User: This 63-residue minibinder is designed against shikimate kinase from Bacteroidota. How does it sit?

Target: MFGSIPEFDMNKVYLVGLPASGKTTTAQWLAKRMAWQFFDLDASIEAETEMSITDYFGLHGEESFRMIEAECLRATKHLRNTVVGCGGGTAAFHGNMEWMKVNGLTIYLNTPLDVLVHRIAIEPALRPMFIGQPNPEIMTKLSKISEKRCVFHGLAKIIWNKSEPNELFYNAVSQLIAI

Starting binder: MRKFSPRFRRVFEEWARQLTGAERAEYIADKRSIENDPDLDPEDEDVRAELAFIDFYLAASAQ

Folding the sequences together gives this model.
Amino acid sequence: MFGSIPEFDMNKVYLVGLPASGKTTTAQWLAKRMAWQFFDLDASIEAETEMSITDYFGLHGEESFRMIEAECLRATKHLRNTVVGCGGGTAAFHGNMEWMKVNGLTIYLNTPLDVLVHRIAIEPALRPMFIGQPNPEIMTKLSKISEKRCVFHGLAKIIWNKSEPNELFYNAVSQLIAI
Amino acid sequence: MRKFSPRFRRVFEEWARQLTGAERAEYIADKRSIENDPDLDPEDEDVRAELAFIDFYLAASAQ
């Protein structure tokens, strides 16, 4: 009997993906379509630390940031009817991907690398690790990050391979979310 | 929620203020279910944490 074994919490969606994959924009779009709320994990981390993520990384380092990120992620457990936009590395640390798979529908925005490179190149100030770098160097860095994180992102329930959401994206989500 | 900064807690308060009446009713029902479940220990830290989150959201949604 399968009726008492839920695969995931149907009241939440977690969007993961590489930098510039469109997690925030897609999360807002999806939340609007579902009449749900949008929750920005990075904004919540900045509220907790009272500083930008960039400044926090500089003062306290990555290990400390990933600890706070994991704690802020866990605080979303009891949100309902909410689409959570995660950070670019969230899935890869502290068992976060496994935790998200139990606590909501996981979606990997697998935006094509050439689209990511373009988006980063036109807004470099938003992503300090890429400032001043030509497109081939951005591509090299993204490829290395993608290789390291694909084992975590690939565990998502839905993998979306287009650069933008559309009706097919919404249909895939709505088939798995009991509304 | 007690271990998080006041600004972090305000993020969740703002989220809670957007709860619909139906969503509030779901949280109220969850609370009653936990409180009335004979298999749950009211002194269990996880049970207490769950009830505390629900109380926080209900209180914030009333503001």
């Amino acid at each position: 009997m399968f009726g008492s074994i839920p695969e995931f919490d149907m009241n939440k969606v977690y969007l993961v993906g590489l930098p510039a994959s469109g997690k925030t924009t897609t999360a807002q779009w999806l939340a609007k379509r579902m009449a749900w709320q949008f929750f920005d994990l990075d904004a919540s981390i900045e509220a907790e630390t009272e500083m930008s993520i960039t400044d926090y990384f500089g003062l306290h380092g990555e290990e400390s940031f990933r600890m706070i990120e994991a704690e802020c992620l866990r605080a979303t457990k009891h949100l309902r009817n909410t689409v959570v936009g995660c950070g670019g590395g969230t899935a890869a640390f502290h068992g976060n991907m496994e935790w998200m798979k139990v606590n909501g529908l996981t979606i990997y925005l697998n935006t094509p690398l050439d689209v990511l490179v373009h988006r980063i190149a036109i807004e470099p100030a938003l992503r300090p690790m890429f400032i001043g770098q030509p497109n081939p160097e951005i591509m090299t860095k993204l490829s290395k990050i993608s290789e390291k994180r694909c084992v975590f992102h690939g565990l998502a329930k839905i993998i979306w391979n287009k650069s933008e959401p559309n009706e097919l994206f919404y249909n895939a989500v709505s088939q798995l979310i009991a509304i | 929620m007690r271990k998080f900064s006041p600004r972090f807690r305000r993020v969740f308060e703002e989220w809670a203020r957007q709860l619909t009446g139906a969503e509030r009713a779901e949280y109220i029902a969850d609370k009653r279910s936990i409180e009335n479940d004979p298999d749950l220990d009211p002194e269990d830290e996880d049970v207490r944490a769950e009830l505390a989150f629900i109380d926080f959201y209900l209180a914030a949604s009333a503001q």

Model: Every structure and outcome here is computed, and none is measured. The binder's opening loop and first helix run across target A47, E48, A75, F39 and Q37. Its second helix meets target R80 and N81, and its third rests on target H78.

User: Binder F4 lies against target E48, E71 and A75, and binder E50 against target H78. Does F4Y+E50T impair binding?

Model: Yes, predicted binding is badly impaired. No reliable pose emerges, and either mutation could be responsible.

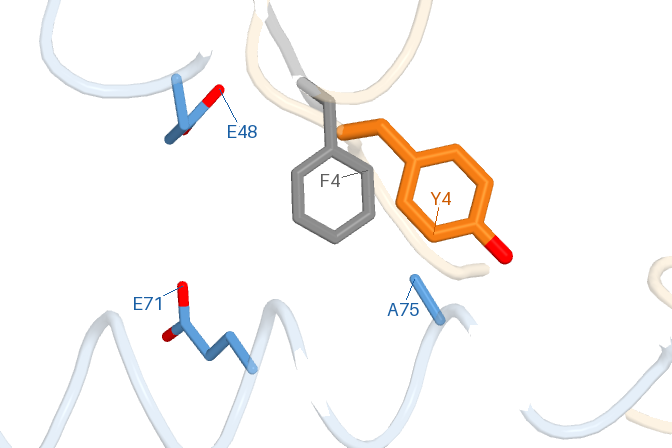
F4Y overlaid on the parent's pose near target E48, E71 and A75, with the old side chain gray, the new orange and target residues blue. Throughout, dashed lines are the polar contacts of just the one model drawn; the text counts only contacts that most of the models share.

User: F8, in the first helix, nestles among target S44, E48, C72 and A75. Would F8Y be a gain or a loss?

Model: A large predicted loss, with no trustworthy pose. Tyrosine adds only a hydroxyl, so this site probably lacks room or a polar partner for it.

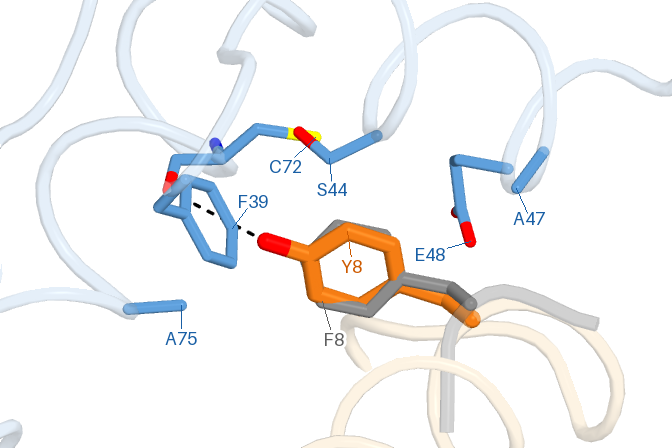
F8Y among target F39, S44, E48, C72 and A75.

User: Loop residue L19 grazes target Q37. Y27, in the second helix, hydrogen-bonds to target H78's backbone and leans on R80. Is L19M+Y27R an improvement over the parent, the best design so far?

Model: No, it's a big step backward in the predictions, and the pose is uncertain. Arginine beside target R80 may be repelled, though L19M could contribute.

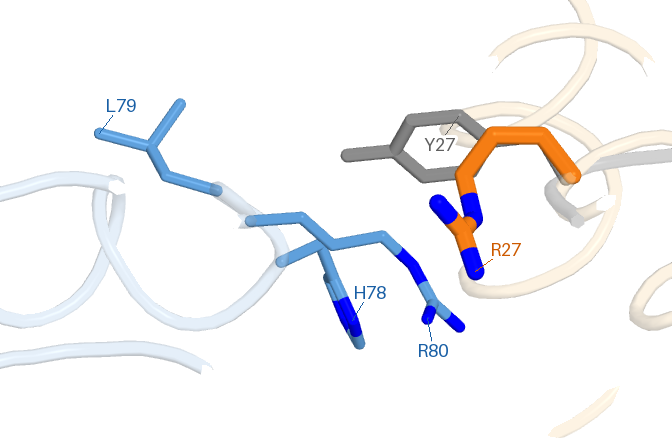
Y27R overlaid on the parent's pose by target H78, L79 and R80.

User: D30, on the same helix, forms a salt bridge with target R80. Would D30N disrupt binding?

Model: Yes, modelled binding is disrupted, and no dependable pose remains. Asparagine is similar in size but neutral, which suggests that the charge matters.

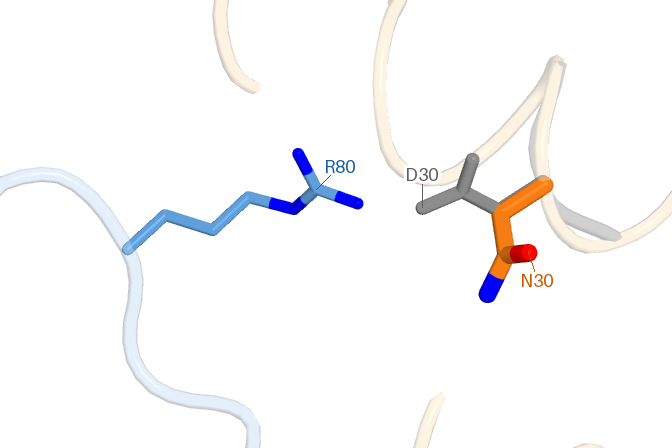
D30N overlaid on the parent's pose beside target R80.

User: Loop residue S5 hydrogen-bonds to target E48 and A47's backbone, while R7, in the first helix, touches target A47 and E50. Determine whether S5A+R7D retains, exceeds or falls short of the parent's binding.

Model: It is predicted to fall short, without a settled pose. Losing the hydroxyl could hurt, as could bringing aspartate near the target's glutamates.

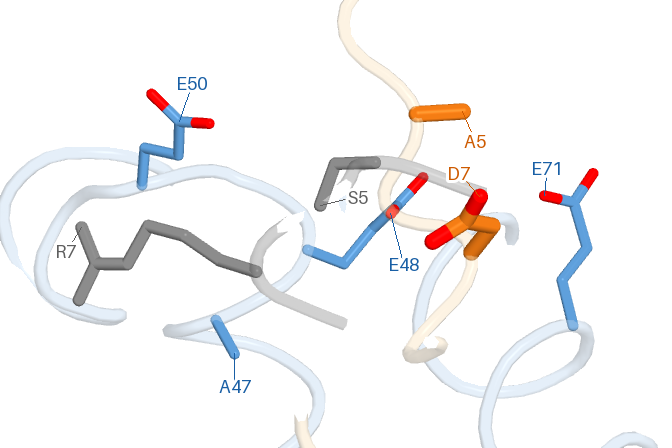
S5A+R7D overlaid on the parent's pose near target A47, E48 and E50.

User: Q18, in the first helix, touches and hydrogen-bonds to target Q37. Does Q18N bring about stronger binding?

Model: Yes, stronger binding is predicted, making this the parent. N18 still touches Q37 without the hydrogen bond, and binder E23 gains packing against target N81. The shorter amide may fit more easily, but the contacts don't clearly explain the gain.

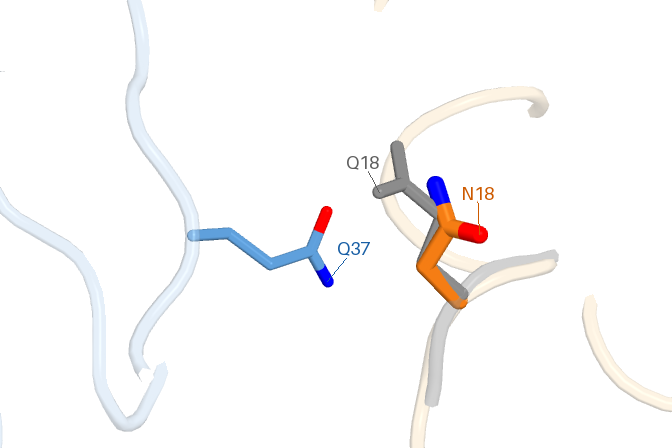
Q18N beside target Q37.

User: F12, in the first helix, contacts target F39, A75 and L79, and binder E50 rests on target H78. Does F12L+E50H impair binding?

Model: Yes, severely in the prediction, which finds no convincing pose. Leucine may fit that patch poorly, but the two effects cannot be separated.

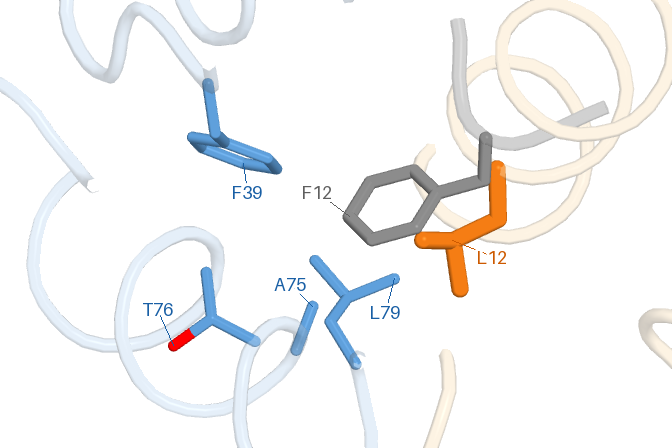
F12L near target F39, A75 and L79.

User: S5 bonds to target A47 and E48, and F8 sits by target C72 and A75. Would S5Q+F8M be a gain or a loss?

Model: A heavy computed loss. The binder shifts: Q5 has no stable contact, M8 touches target F39 but leaves A75, and binder F4 loses its packing. A new salt bridge from R7 to target E48 apparently cannot compensate.

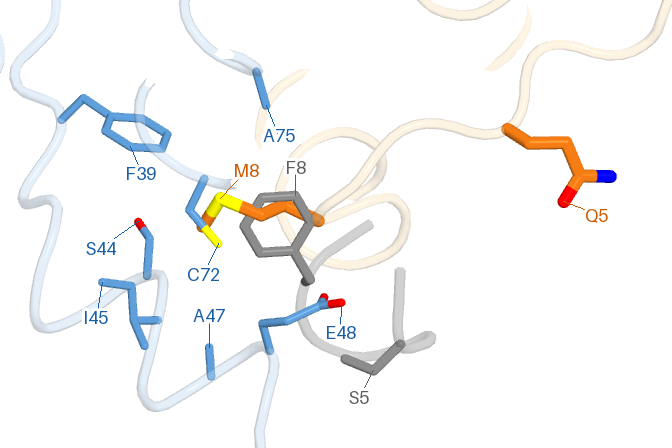
S5Q+F8M near target F39, A47, E48, C72 and A75.

User: With F8 against target C72 and A75 and L19 brushing target Q37, is F8V+L19Q an improvement?

Model: No, predicted binding drops sharply and the pose is unresolved. Valine may be too small to replace the ring, although L19Q could share the blame.

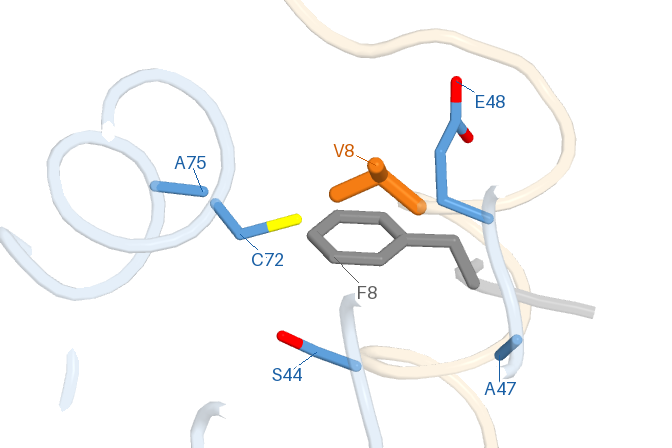
F8V near target S44, E48, C72 and A75.

User: In the second helix, E23 hydrogen-bonds to target N81 and E26 pairs with target R80. Would E23R+E26D disrupt binding?

Model: Yes, it is expected to disrupt binding severely, leaving no credible pose. Arginine adds positive charge near R80, and the shorter aspartate may not reach it.

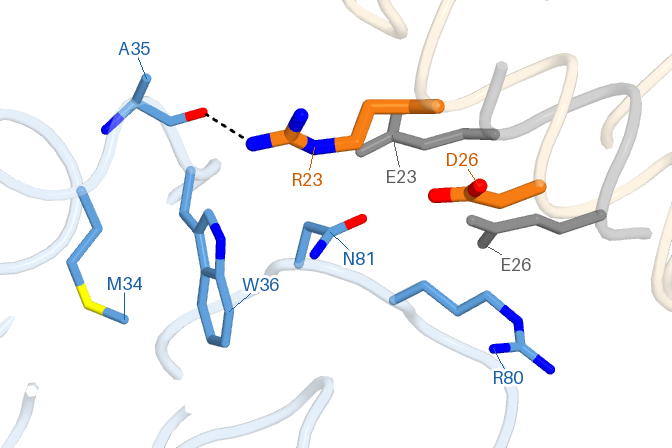
E23R+E26D near target R80 and N81.

User: F4 and S5 both contact target E48. Determine whether F4M+S5P retains, exceeds or falls short of the parent's binding.

Model: It falls far short in the model. Neither new residue holds a contact, and the pose moves, taking binder R7 toward target I68 and E71. Proline has neither serine's hydroxyl nor its backbone NH, which plausibly loosens the loop's hold.

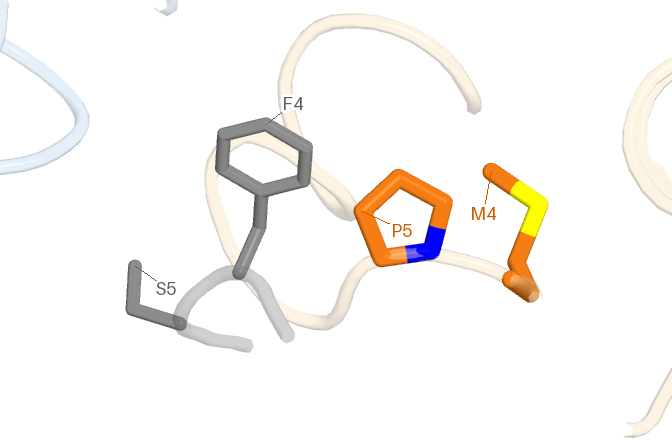
F4M+S5P with the old binder overlaid on the new pose, and no target residue near enough to draw.

User: F4 touches target E48, E71 and A75, and Y57, in the third helix, touches target H78. Does F4H+Y57F bring about stronger binding?

Model: Yes, predicted binding strengthens, and both mutations carry forward. H4 hydrogen-bonds to target E48, binder S5 gains a bond to E48's backbone, and F57 contacts target L79 as well as H78. A polar ring may suit the acid, and a nonpolar ring the leucine, but neither is tested alone.

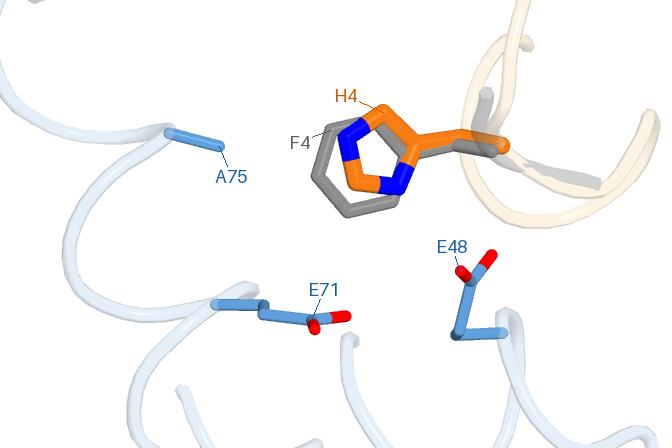
F4H near target E48, E71 and A75.

User: F8 adjoins target E48, C72 and A75, and N18 touches target Q37. Does F8K+N18Q impair binding?

Model: Yes, computed binding is greatly impaired, with no reliable pose. This candidate undoes an earlier gain and probably puts a charge where nonpolar packing is preferred.

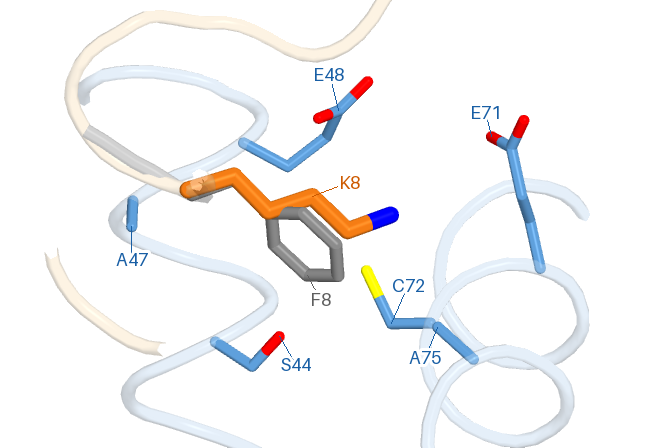
F8K among target S44, E48, C72 and A75.

User: V11, in the first helix, meets target F39. F53, in the third, now covers target A75 and H78. Would V11Q+F53E be a gain or a loss?

Model: A predicted loss. Q11 touches target S44 instead, E53 keeps only H78, and binder S5 loses hydrogen bonds to target E48. Polar side chains seem to cover these surfaces less well.

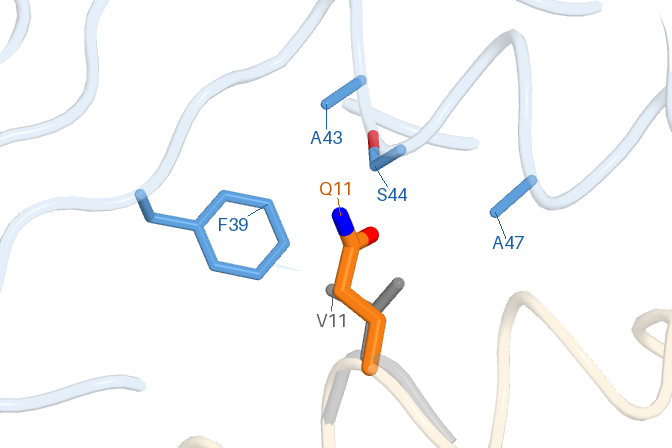
V11Q near target F39 and S44.

User: F8 and F12 flank target A75, with F12 also on target F39 and L79. Is F8L+F12L an improvement?

Model: No, it's a major predicted setback. L8 keeps only target C72 and A75, L12 hardly reaches its neighbours, and binder H4 loses target E48. Hydrophobicity alone seems insufficient, so ring shape may matter.

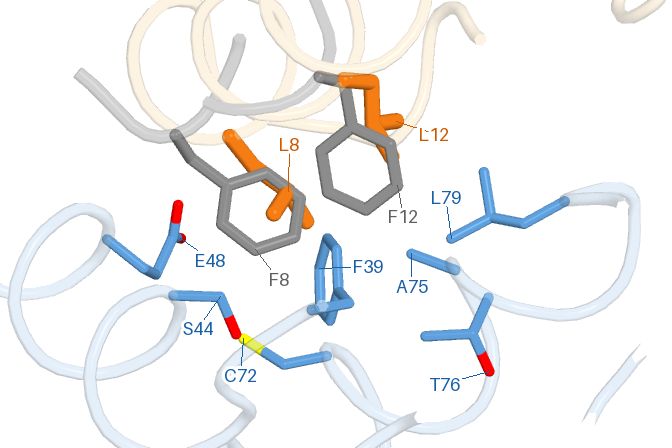
F8L+F12L near target F39, C72, A75 and L79.

User: S5 bonds to target A47 and E48, and F12 spans target F39, A75 and L79. Would S5I+F12Y disrupt binding?

Model: Yes, modelled binding suffers greatly. Y12 hydrogen-bonds to target A75's backbone but leaves F39, I5 makes no lasting contact, and binder H4 loses target E48. The missing serine hydroxyl may be costly, though tyrosine could also contribute.

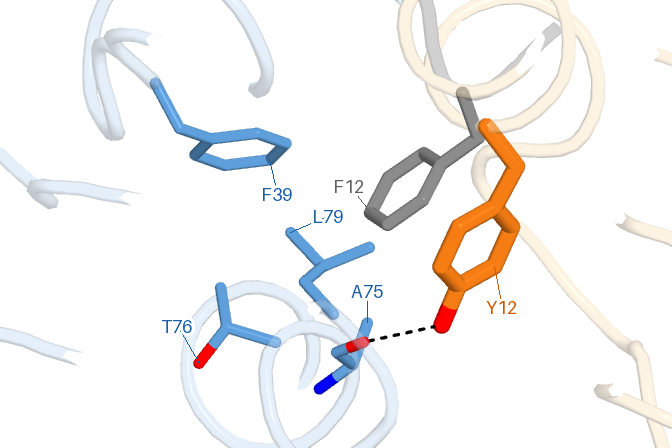
F12Y near target F39, A75 and L79.

User: F12 lies on target F39, A75 and L79, and F53 on target A75 and H78. Determine whether F12H+F53W retains, exceeds or falls short of the parent's binding.

Model: It is predicted to exceed it and becomes the parent. H12 keeps only target F39, W53 keeps A75 and H78, and binder E50 now hydrogen-bonds to H78. The broader tryptophan may complement the smaller histidine, but neither can take sole credit.

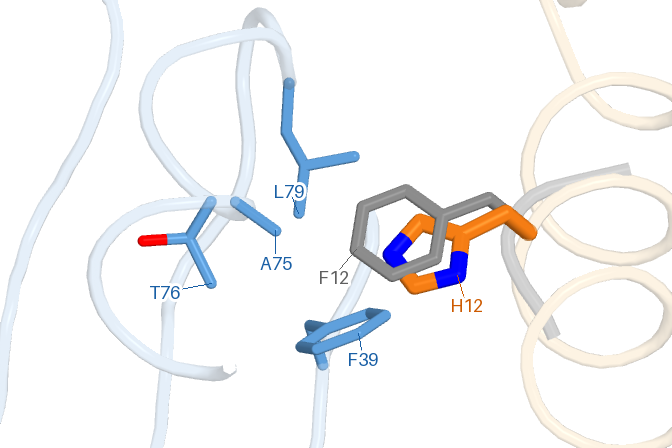
F12H near target F39, A75 and L79.

User: N18 touches target Q37, and binder E50 has that bond to target H78. Does N18Y+E50I bring about stronger binding?

Model: No, predicted binding weakens greatly, and no clear pose survives. Isoleucine cannot make the hydrogen bond, and tyrosine may crowd Q37.

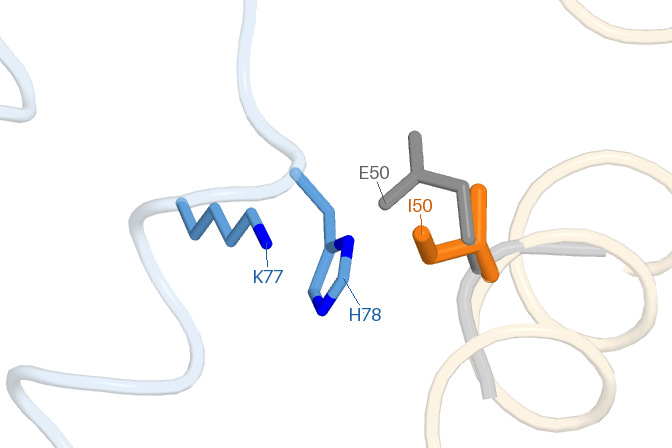
E50I overlaid on the parent's pose by target K77 and H78.

User: Which design is best overall?

Model: The one carrying F4H+F12H+Q18N+F53W+Y57F. It is predicted to bind far better than the start, with a confidently modelled interface.

Final binder: MRKHSPRFRRVHEEWARNLTGAERAEYIADKRSIENDPDLDPEDEDVRAELAWIDFFLAASAQ

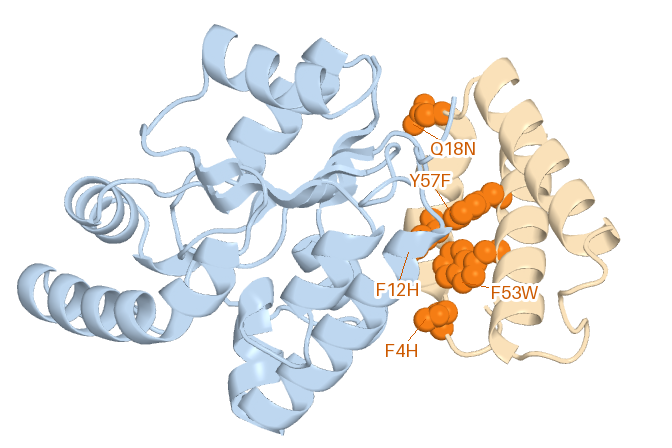
The final complex, with the target pale blue, the binder pale orange and side chains changed from the start as orange spheres.

User: What does this target want from a binder?

Model: The predictions favor hydrogen bonding to target E48 from binder H4 and S5, with phenylalanine at binder position 8 by target C72. They favor V11 and a ring at position 12 against target F39, and the short amide N18 by target Q37. Binder W15, never varied, spans target Q37, L79, R80 and T82.

Around target R80 and N81, they favor the binder's acidic E23, E26 and D30, alongside Y27. At target H78, they favor binder E50 and the aromatic W53 and F57.

They argue against replacing binder F8, neutralizing D30, altering S5 or E50, and adding positive charge near target R80. Only the first two warnings rest on single mutations, so the others are less certain.